# Side-chain changes in a minibinder against ribosomal protein uS7c

The target was the eukaryotic small ribosomal subunit protein uS7c.

Target sequence: MSRRKLSKKRIFKKDPFYNNELIQIIINRIMKKGNKALARKIIYRSLKDIELVTKQDPIKIVEQAVSNVTPFVEIRSRRLGGSTTQIPVFINNERGVTLAIRWLFQASKNKAGNKYSIIKRLSSEIVNASNGMGEAIKKRDEMHRMAEANKTIVKYNVL

Starting binder sequence: DEKEEKMKYLKKLKKILKELQEEMFETEDPKELQILMELIVALAKYIHEYEKKNGLFFAPLSEKQ

Here is the predicted structure of the unmutated complex.
Amino acid sequence: MSRRKLSKKRIFKKDPFYNNELIQIIINRIMKKGNKALARKIIYRSLKDIELVTKQDPIKIVEQAVSNVTPFVEIRSRRLGGSTTQIPVFINNERGVTLAIRWLFQASKNKAGNKYSIIKRLSSEIVNASNGMGEAIKKRDEMHRMAEANKTIVKYNVL
Amino acid sequence: DEKEEKMKYLKKLKKILKELQEEMFETEDPKELQILMELIVALAKYIHEYEKKNGLFFAPLSEKQ
């Protein structure tokens, strides 16, 4: 018998402060080198800033932002008739949310001009994304544009 | 209840989408491929919007209350 059966790894389903599954997923995704304490600090302080700026439930703002950034299709390659064709495929909710969180965090880090803390940059990006704006939304739009463009490529290659 | 029926509907749509996507990877007919690609994009978009409109977007990630 193996020392580790095909049992699932233990996964924390909800964050300890807001008791929310999405927040826990965000914390796990931004964690680097096992430093969960730093990831929690960044996220919880960003949530506090979101609440102060918007005067709304920060969990709802984050949910709106993540749902807005989440793509519904991506591109994959397939062979057809000896040539490579790119086709659109749907993205399930888990992968889609993973991409959305990645893009939100990357957008906040890419603006590291040393004037603003990562906490403030992340909260601002989340608020912008909740309103359908920001760098993460631009990333989603780019992926959707690529998927839309490729759904017609077969027509050119066949005709 | 209403939310359970909506989740059941979503599961049916996602099953259809998965079956269409499997066919899209197998077909050798460029005309059929074109149709399937258009259907996949349209259905994926519809499912995404349906989930957002009905407050069900995060339901697959969390247990129902």

All structures and binding outcomes described here were computed, and none was tested by experiment.

## 1. Positions 44 and 61

Changing the binder's alanine 44 to glutamate and leucine 61 to methionine greatly reduced predicted binding relative to the parent, here the starting design. Ala44 had lain close to target Phe72, Val73 and Phe90, and Leu61 against target Ile25, Glu94 and Val97. A charge may have been ill suited to the nonpolar surroundings of position 44, but the new complex could not be modelled reliably.

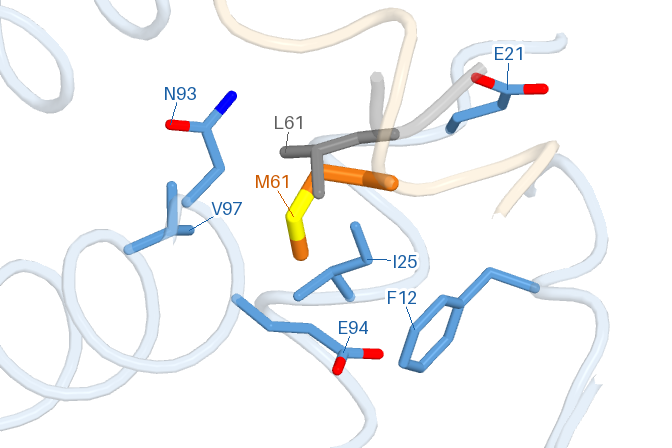
Leucine 61 to methionine, with the old side chain gray, the new one orange, and target residues including Ile25, Glu94 and Val97 blue. Only one of the repeated predictions is pictured each time, with dashes for its possible hydrogen bonds; the text goes by what most predictions agree on, which may be fewer bonds.

## 2. Positions 17 and 25

Leucine 17 to tyrosine, with phenylalanine 25 to tyrosine, was predicted to be damaging. Binder Tyr17 formed a hydrogen bond to the backbone of target Phe90, while binder Gln21 lost its own, suggesting that the larger ring displaced a useful neighbor. Of the three target residues that Phe25 had covered, Arg78, Ile87 and Val89, Tyr25 packed only against Ile87.

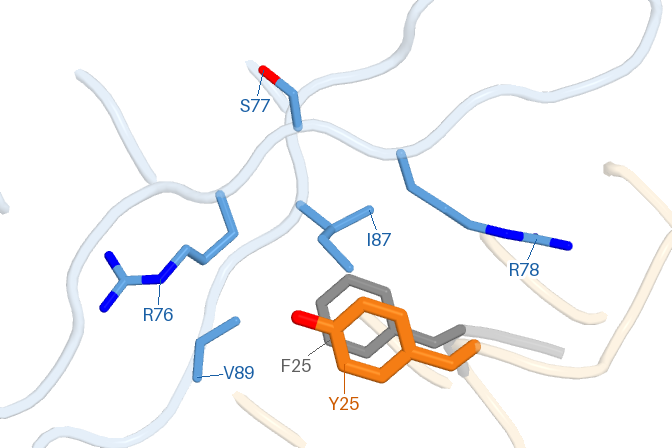
Phenylalanine 25 to tyrosine beside target Arg78, Ile87 and Val89.

## 3. Positions 40 and 41

Isoleucine 40 to methionine and valine 41 to isoleucine together improved predicted binding, and this design became the parent. Ile40 had only grazed target Pro88 and Phe90, whereas Met40 lay along Pro88, Val89 and Phe90. Binder Ile41 kept its contact with target Pro88 and added Lys151. The long, flexible methionine plausibly covered the target strand more fully, although neither change was examined alone.

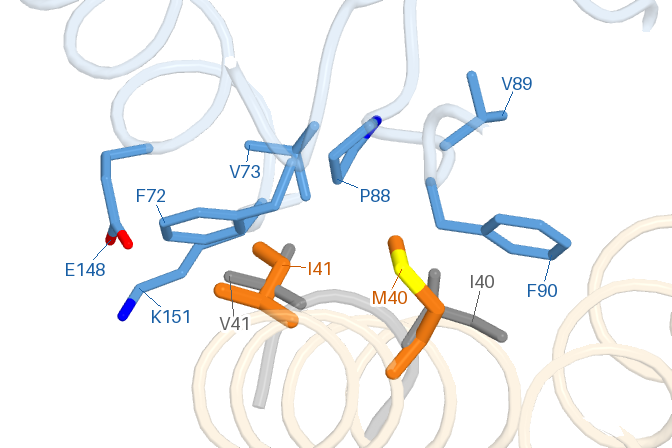
Isoleucine 40 to methionine and valine 41 to isoleucine, with target Pro88, Val89, Phe90 and Lys151.

## 4. Positions 14 and 34

With lysine 14 to glutamate and glutamine 34 to serine, predicted binding was essentially unchanged, and the parent was retained. Both original side chains had been marginal to the interface. Binder Glu14 found no stable partner, while Ser34 bonded to the backbone of target Ile153. Loss of the salt bridge between binder Glu28 and target Arg78 may have offset that gain.

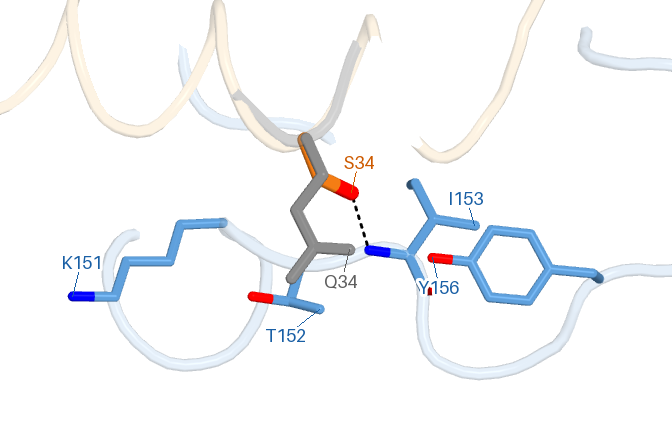
Glutamine 34 to serine near target Lys151, Thr152 and Ile153.

## 5. Positions 26 and 60

Glutamate 26 to aspartate and proline 60 to glutamate were predicted to be tolerated, but were not carried forward. Either acid at binder position 26 merely brushed target Arg78, and position 60 made no lasting contact before or after, consistent with a minor role for both sites.

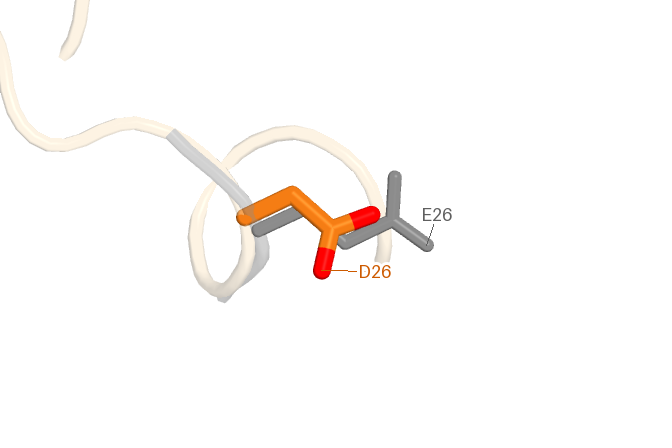
Glutamate 26 to aspartate, with no target residue near enough to be drawn.

## 6. Positions 34 and 58

Changing glutamine 34 to arginine and phenylalanine 58 to tyrosine left predicted binding about the same, so the parent stood. Binder Arg34 remained peripheral. Tyr58 preserved the ring's packing against target Leu22, Glu63 and Val66 and added hydrogen bonds to the backbone of Glu63 and Ser67. This helical surface apparently had room for a hydroxyl, whose bonds may only have repaid the cost of leaving water.

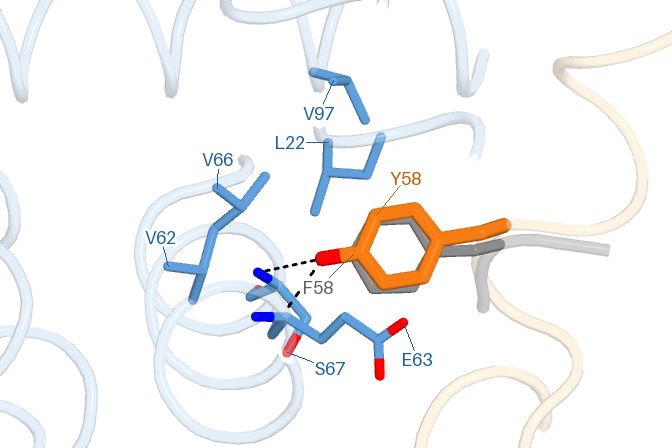
Phenylalanine 58 to tyrosine among target Leu22, Glu63, Val66 and Ser67.

## 7. Positions 25 and 64

Phenylalanine 25 to leucine, paired with lysine 64 to valine, was predicted to be tolerated and was not adopted. Leu25 gave up the ring's packing against target Arg76, Arg78, Ile87 and Val89, making instead a hydrogen bond from its backbone to Arg78. Salt bridges from binder Lys64 to target Glu94 and from binder Glu28 to target Arg78 also disappeared. The contacts did not explain why these losses cost so little.

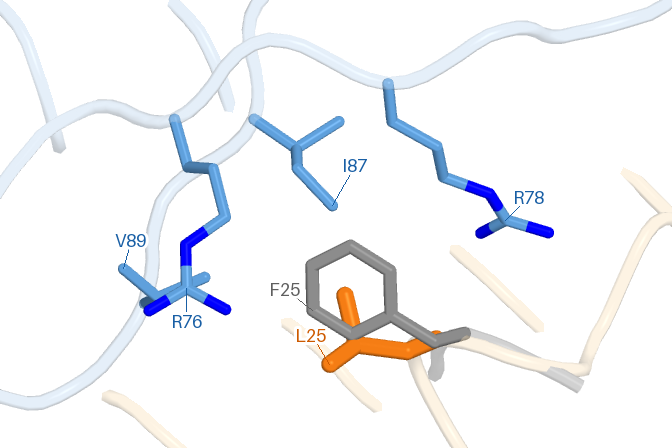
Phenylalanine 25 to leucine opposite target Arg76, Arg78, Ile87 and Val89.

## 8. Positions 40 and 57

When methionine 40 was changed to glutamine and phenylalanine 57 to leucine, predicted binding was reduced. Binder Leu57 reproduced the phenylalanine's contacts with target Ser67, Thr70 and Asn93. Gln40 formed hydrogen bonds to the backbone of target Pro88 and Phe90 but stopped packing against Pro88, and binder Gln21 lost its bond to Phe90. The amide at position 40 was thus the likelier cause, perhaps because it competed with Gln21 while supplying less nonpolar surface.

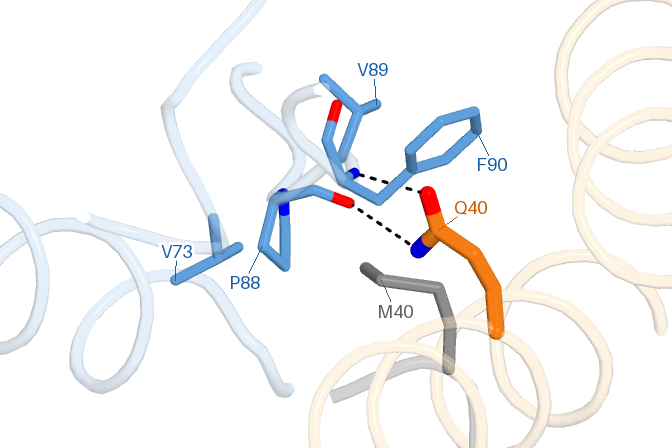
Methionine 40 to glutamine alongside target Pro88, Val89 and Phe90.

## 9. Positions 14 and 25

Lysine 14 to arginine with phenylalanine 25 to tyrosine left predicted binding effectively unchanged, and the parent was kept. Binder Arg14 had no persistent contact. Tyr25 rested against target Arg78, Ile87 and Val89, retaining most of the original ring's packing. This suggested that the damage in design 2 arose from Tyr17 or from the combination, although the parents differed.

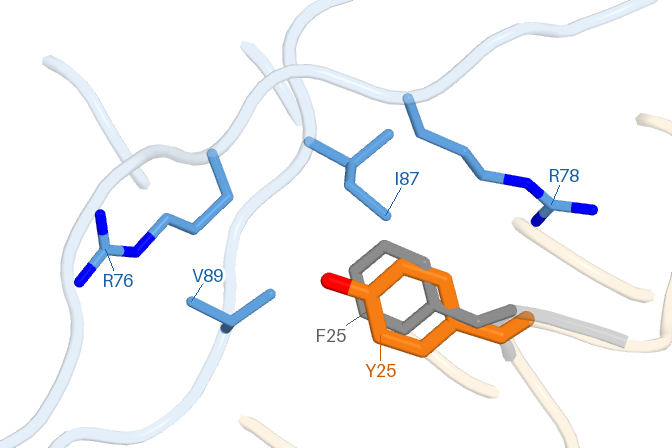
Phenylalanine 25 to tyrosine, shown with target Arg76, Arg78, Ile87 and Val89.

## 10. Positions 28 and 45

The pairing of glutamate 28 to phenylalanine with lysine 45 to histidine was predicted to be tolerated, without displacing the parent. Binder position 28 exchanged its salt bridge to target Arg78 for nonpolar contact with target Leu80, possibly an even trade. Binder His45 leaned on target Phe72 as the lysine had.

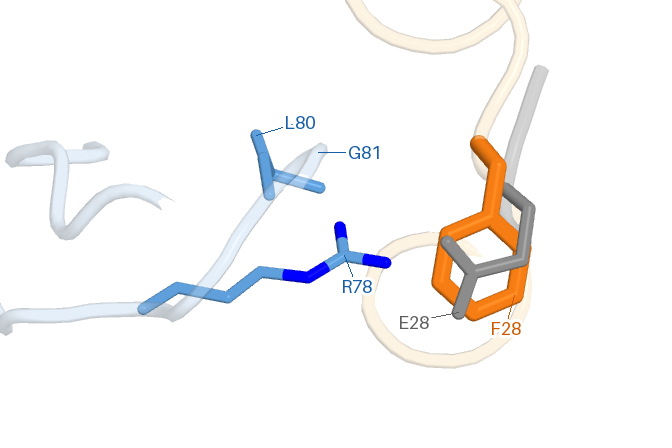
Glutamate 28 to phenylalanine near target Arg78, Leu80 and Gly81.

## 11. Positions 41 and 57

Isoleucine 41 to valine and phenylalanine 57 to leucine were jointly predicted to be advantageous, and this design became the parent. Both smaller side chains kept their target partners: Pro88 and Lys151 for the restored Val41, and Ser67, Thr70 and Asn93 for Leu57. Elsewhere, binder Lys14 regained a hydrogen bond to target Asn93, while binder Phe58 and Leu61 gained packing against target Val97 and Glu94, respectively. Less bulk may have let these neighbors settle closer, but the benefit could not be assigned to one change.

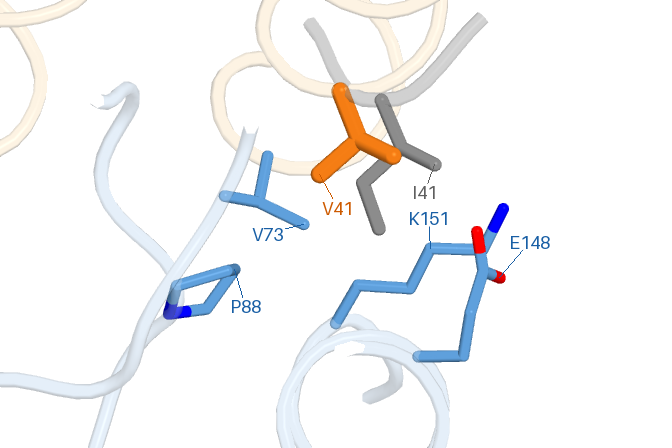
Isoleucine 41 to valine beside target Val73, Pro88, Glu148 and Lys151.

## 12. Positions 27 and 40

Threonine 27 to valine with methionine 40 to proline sharply reduced predicted binding against the new parent. Binder Val27 kept the bond from its backbone to target Arg78. Pro40, however, retained only target Phe90, losing Pro88 and Val89. Proline also lacks the amide hydrogen needed for helical hydrogen bonding, so it probably disturbed the binder's second helix as well.

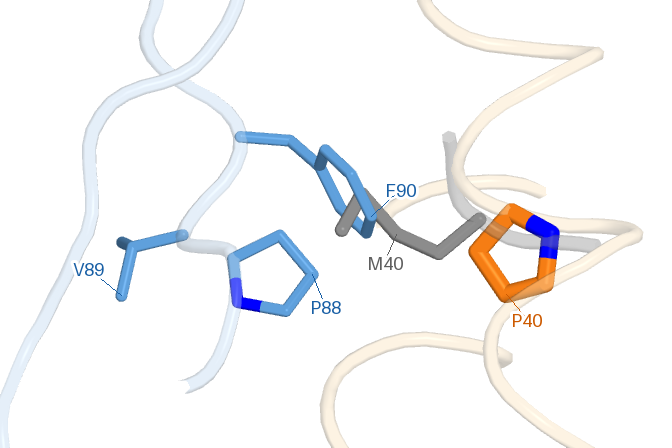
Methionine 40 to proline facing target Pro88, Val89 and Phe90.

## 13. Positions 14 and 17

Changing lysine 14 to methionine and leucine 17 to phenylalanine was predicted to be severely damaging. Methionine could not replace the lysine's hydrogen bond to target Asn93. Both new side chains instead gathered on target Phe90, against which binder Gln21 no longer packed. As in design 2, an aromatic ring at position 17 may have crowded this site.

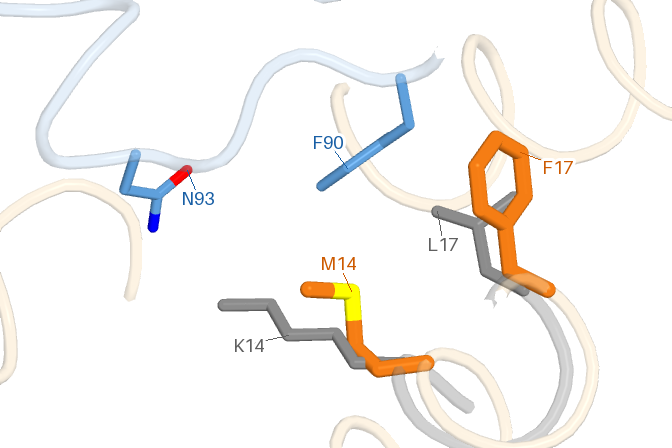
Lysine 14 to methionine and leucine 17 to phenylalanine, with target Phe90 and Asn93.

## 14. Positions 34 and 51

After glutamine 34 was changed to leucine and glutamate 51 to isoleucine, predicted binding was greatly reduced. Binder position 34 shifted from target Thr152 to Lys155. Ile51 could not bond to target Asn93 as the glutamate had, and the bonds from binder Lys14 to Asn93 and from binder His48 to the target Thr70 backbone also vanished. Since position 34 had accepted serine and arginine, the loss of these polar contacts seemed the more probable cause.

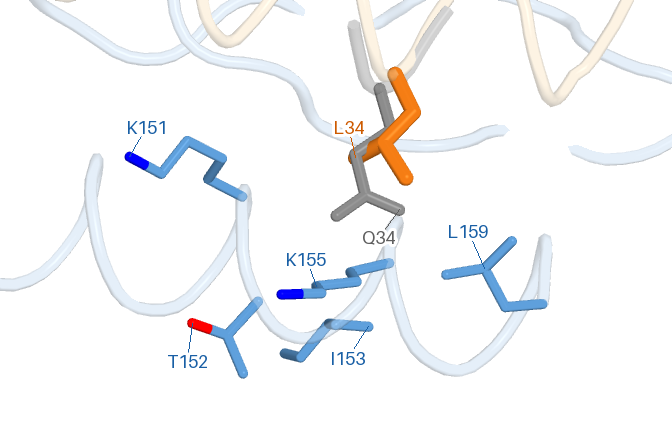
Glutamine 34 to leucine near target Lys151, Thr152 and Lys155.

## 15. Positions 17 and 37

Leucine 17 to serine and methionine 37 to serine reduced predicted binding. Binder Ser17 still touched target Phe90, and Ser37 kept target Pro88 and Lys151 but no longer reached Ile87. Binder Gln21 also lost its hold on Phe90, and binder Met40 its contact with Pro88. The small polar side chains presumably left this hydrophobic strand poorly covered.

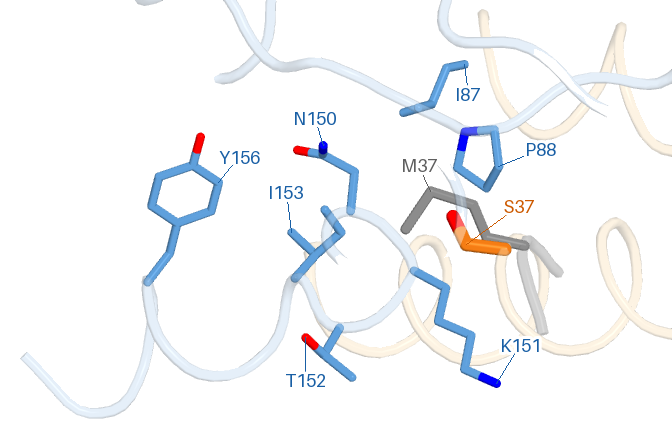
Methionine 37 to serine beside target Ile87, Pro88 and Lys151.

## 16. Positions 51 and 62

Glutamate 51 to aspartate, together with serine 62 to glutamate, was predicted to be damaging. Binder Glu62 gained a bond through its backbone to target Glu21, but Asp51 scarcely reached target Asn93, and binder Lys14 again lost its bond there. Because aspartate keeps the charge while being one carbon shorter, the result suggested that reach mattered at position 51.

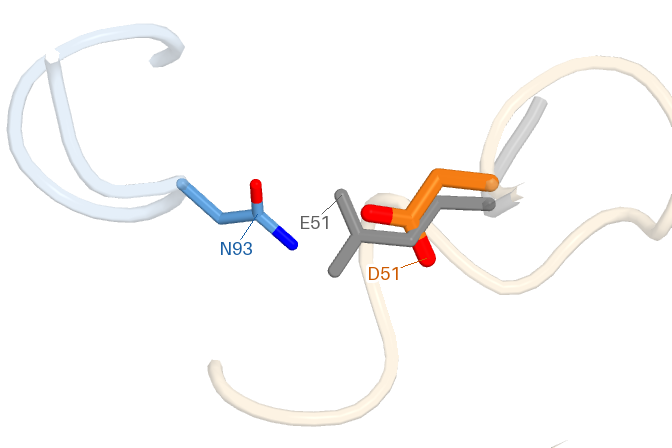
Glutamate 51 to aspartate opposite target Asn93.

## 17. Positions 38 and 64

Glutamate 38 to aspartate and lysine 64 to isoleucine left predicted binding roughly unchanged and were not retained. Binder Asp38 turned a glancing contact with target Lys151 into a salt bridge, which may have been worth little at the interface edge. Binder position 64 stayed marginal, brushing target Glu94 instead of Lys13.

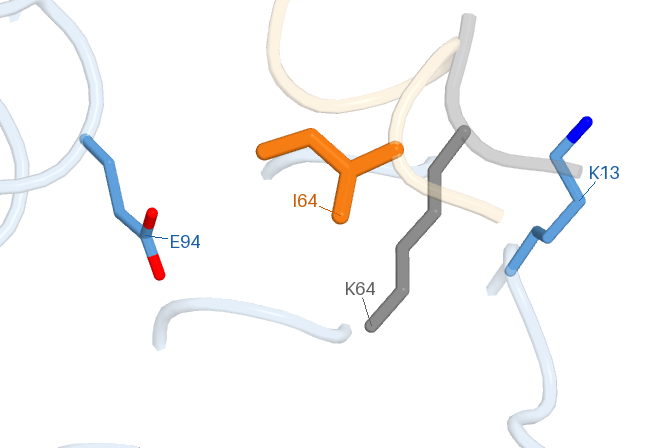
Lysine 64 to isoleucine, with target Lys13 and Glu94.

## The final design and the target's preferences

Design 11 was the best overall, with a confidently modelled interface and greatly improved predicted binding over the start. Since position 41 had returned to valine, its only net changes were isoleucine 40 to methionine and phenylalanine 57 to leucine.

Final binder sequence: DEKEEKMKYLKKLKKILKELQEEMFETEDPKELQILMELMVALAKYIHEYEKKNGLLFAPLSEKQ

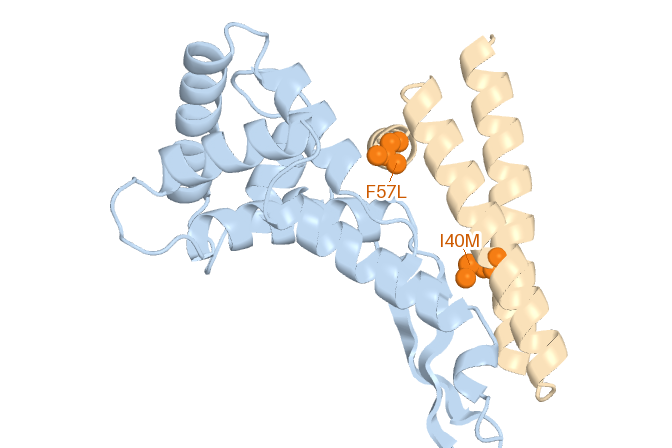
The final complex, with the target pale blue, the binder pale orange, and the changed side chains Met40 and Leu57 as orange spheres.

Along the target strand from Ile87 to Phe90, the predictions favored an aliphatic cover of binder Leu17, Met37, Met40 and Val41, with room left for Gln21 to bond to the backbone. At target Asn93, they favored long hydrogen-bonding side chains: Glu51 above all, supported in the final parent by Lys14. Against the target's helices, the preferred design placed hydrophobic Leu57, Phe58 and Leu61, with tyrosine also accepted at 58. Binder His48 joined target Thr70 and Phe72, although, like Gln21, it was never varied.

Binder positions 25, 26, 28, 38, 45, 60 and 64 accepted substitutions without evident gain. As far as paired changes could show, the predictions favored avoiding aromatic rings at 17, serines at 17 and 37, glutamine or proline at 40, a charge at 44, and a shorter or nonpolar side chain at 51.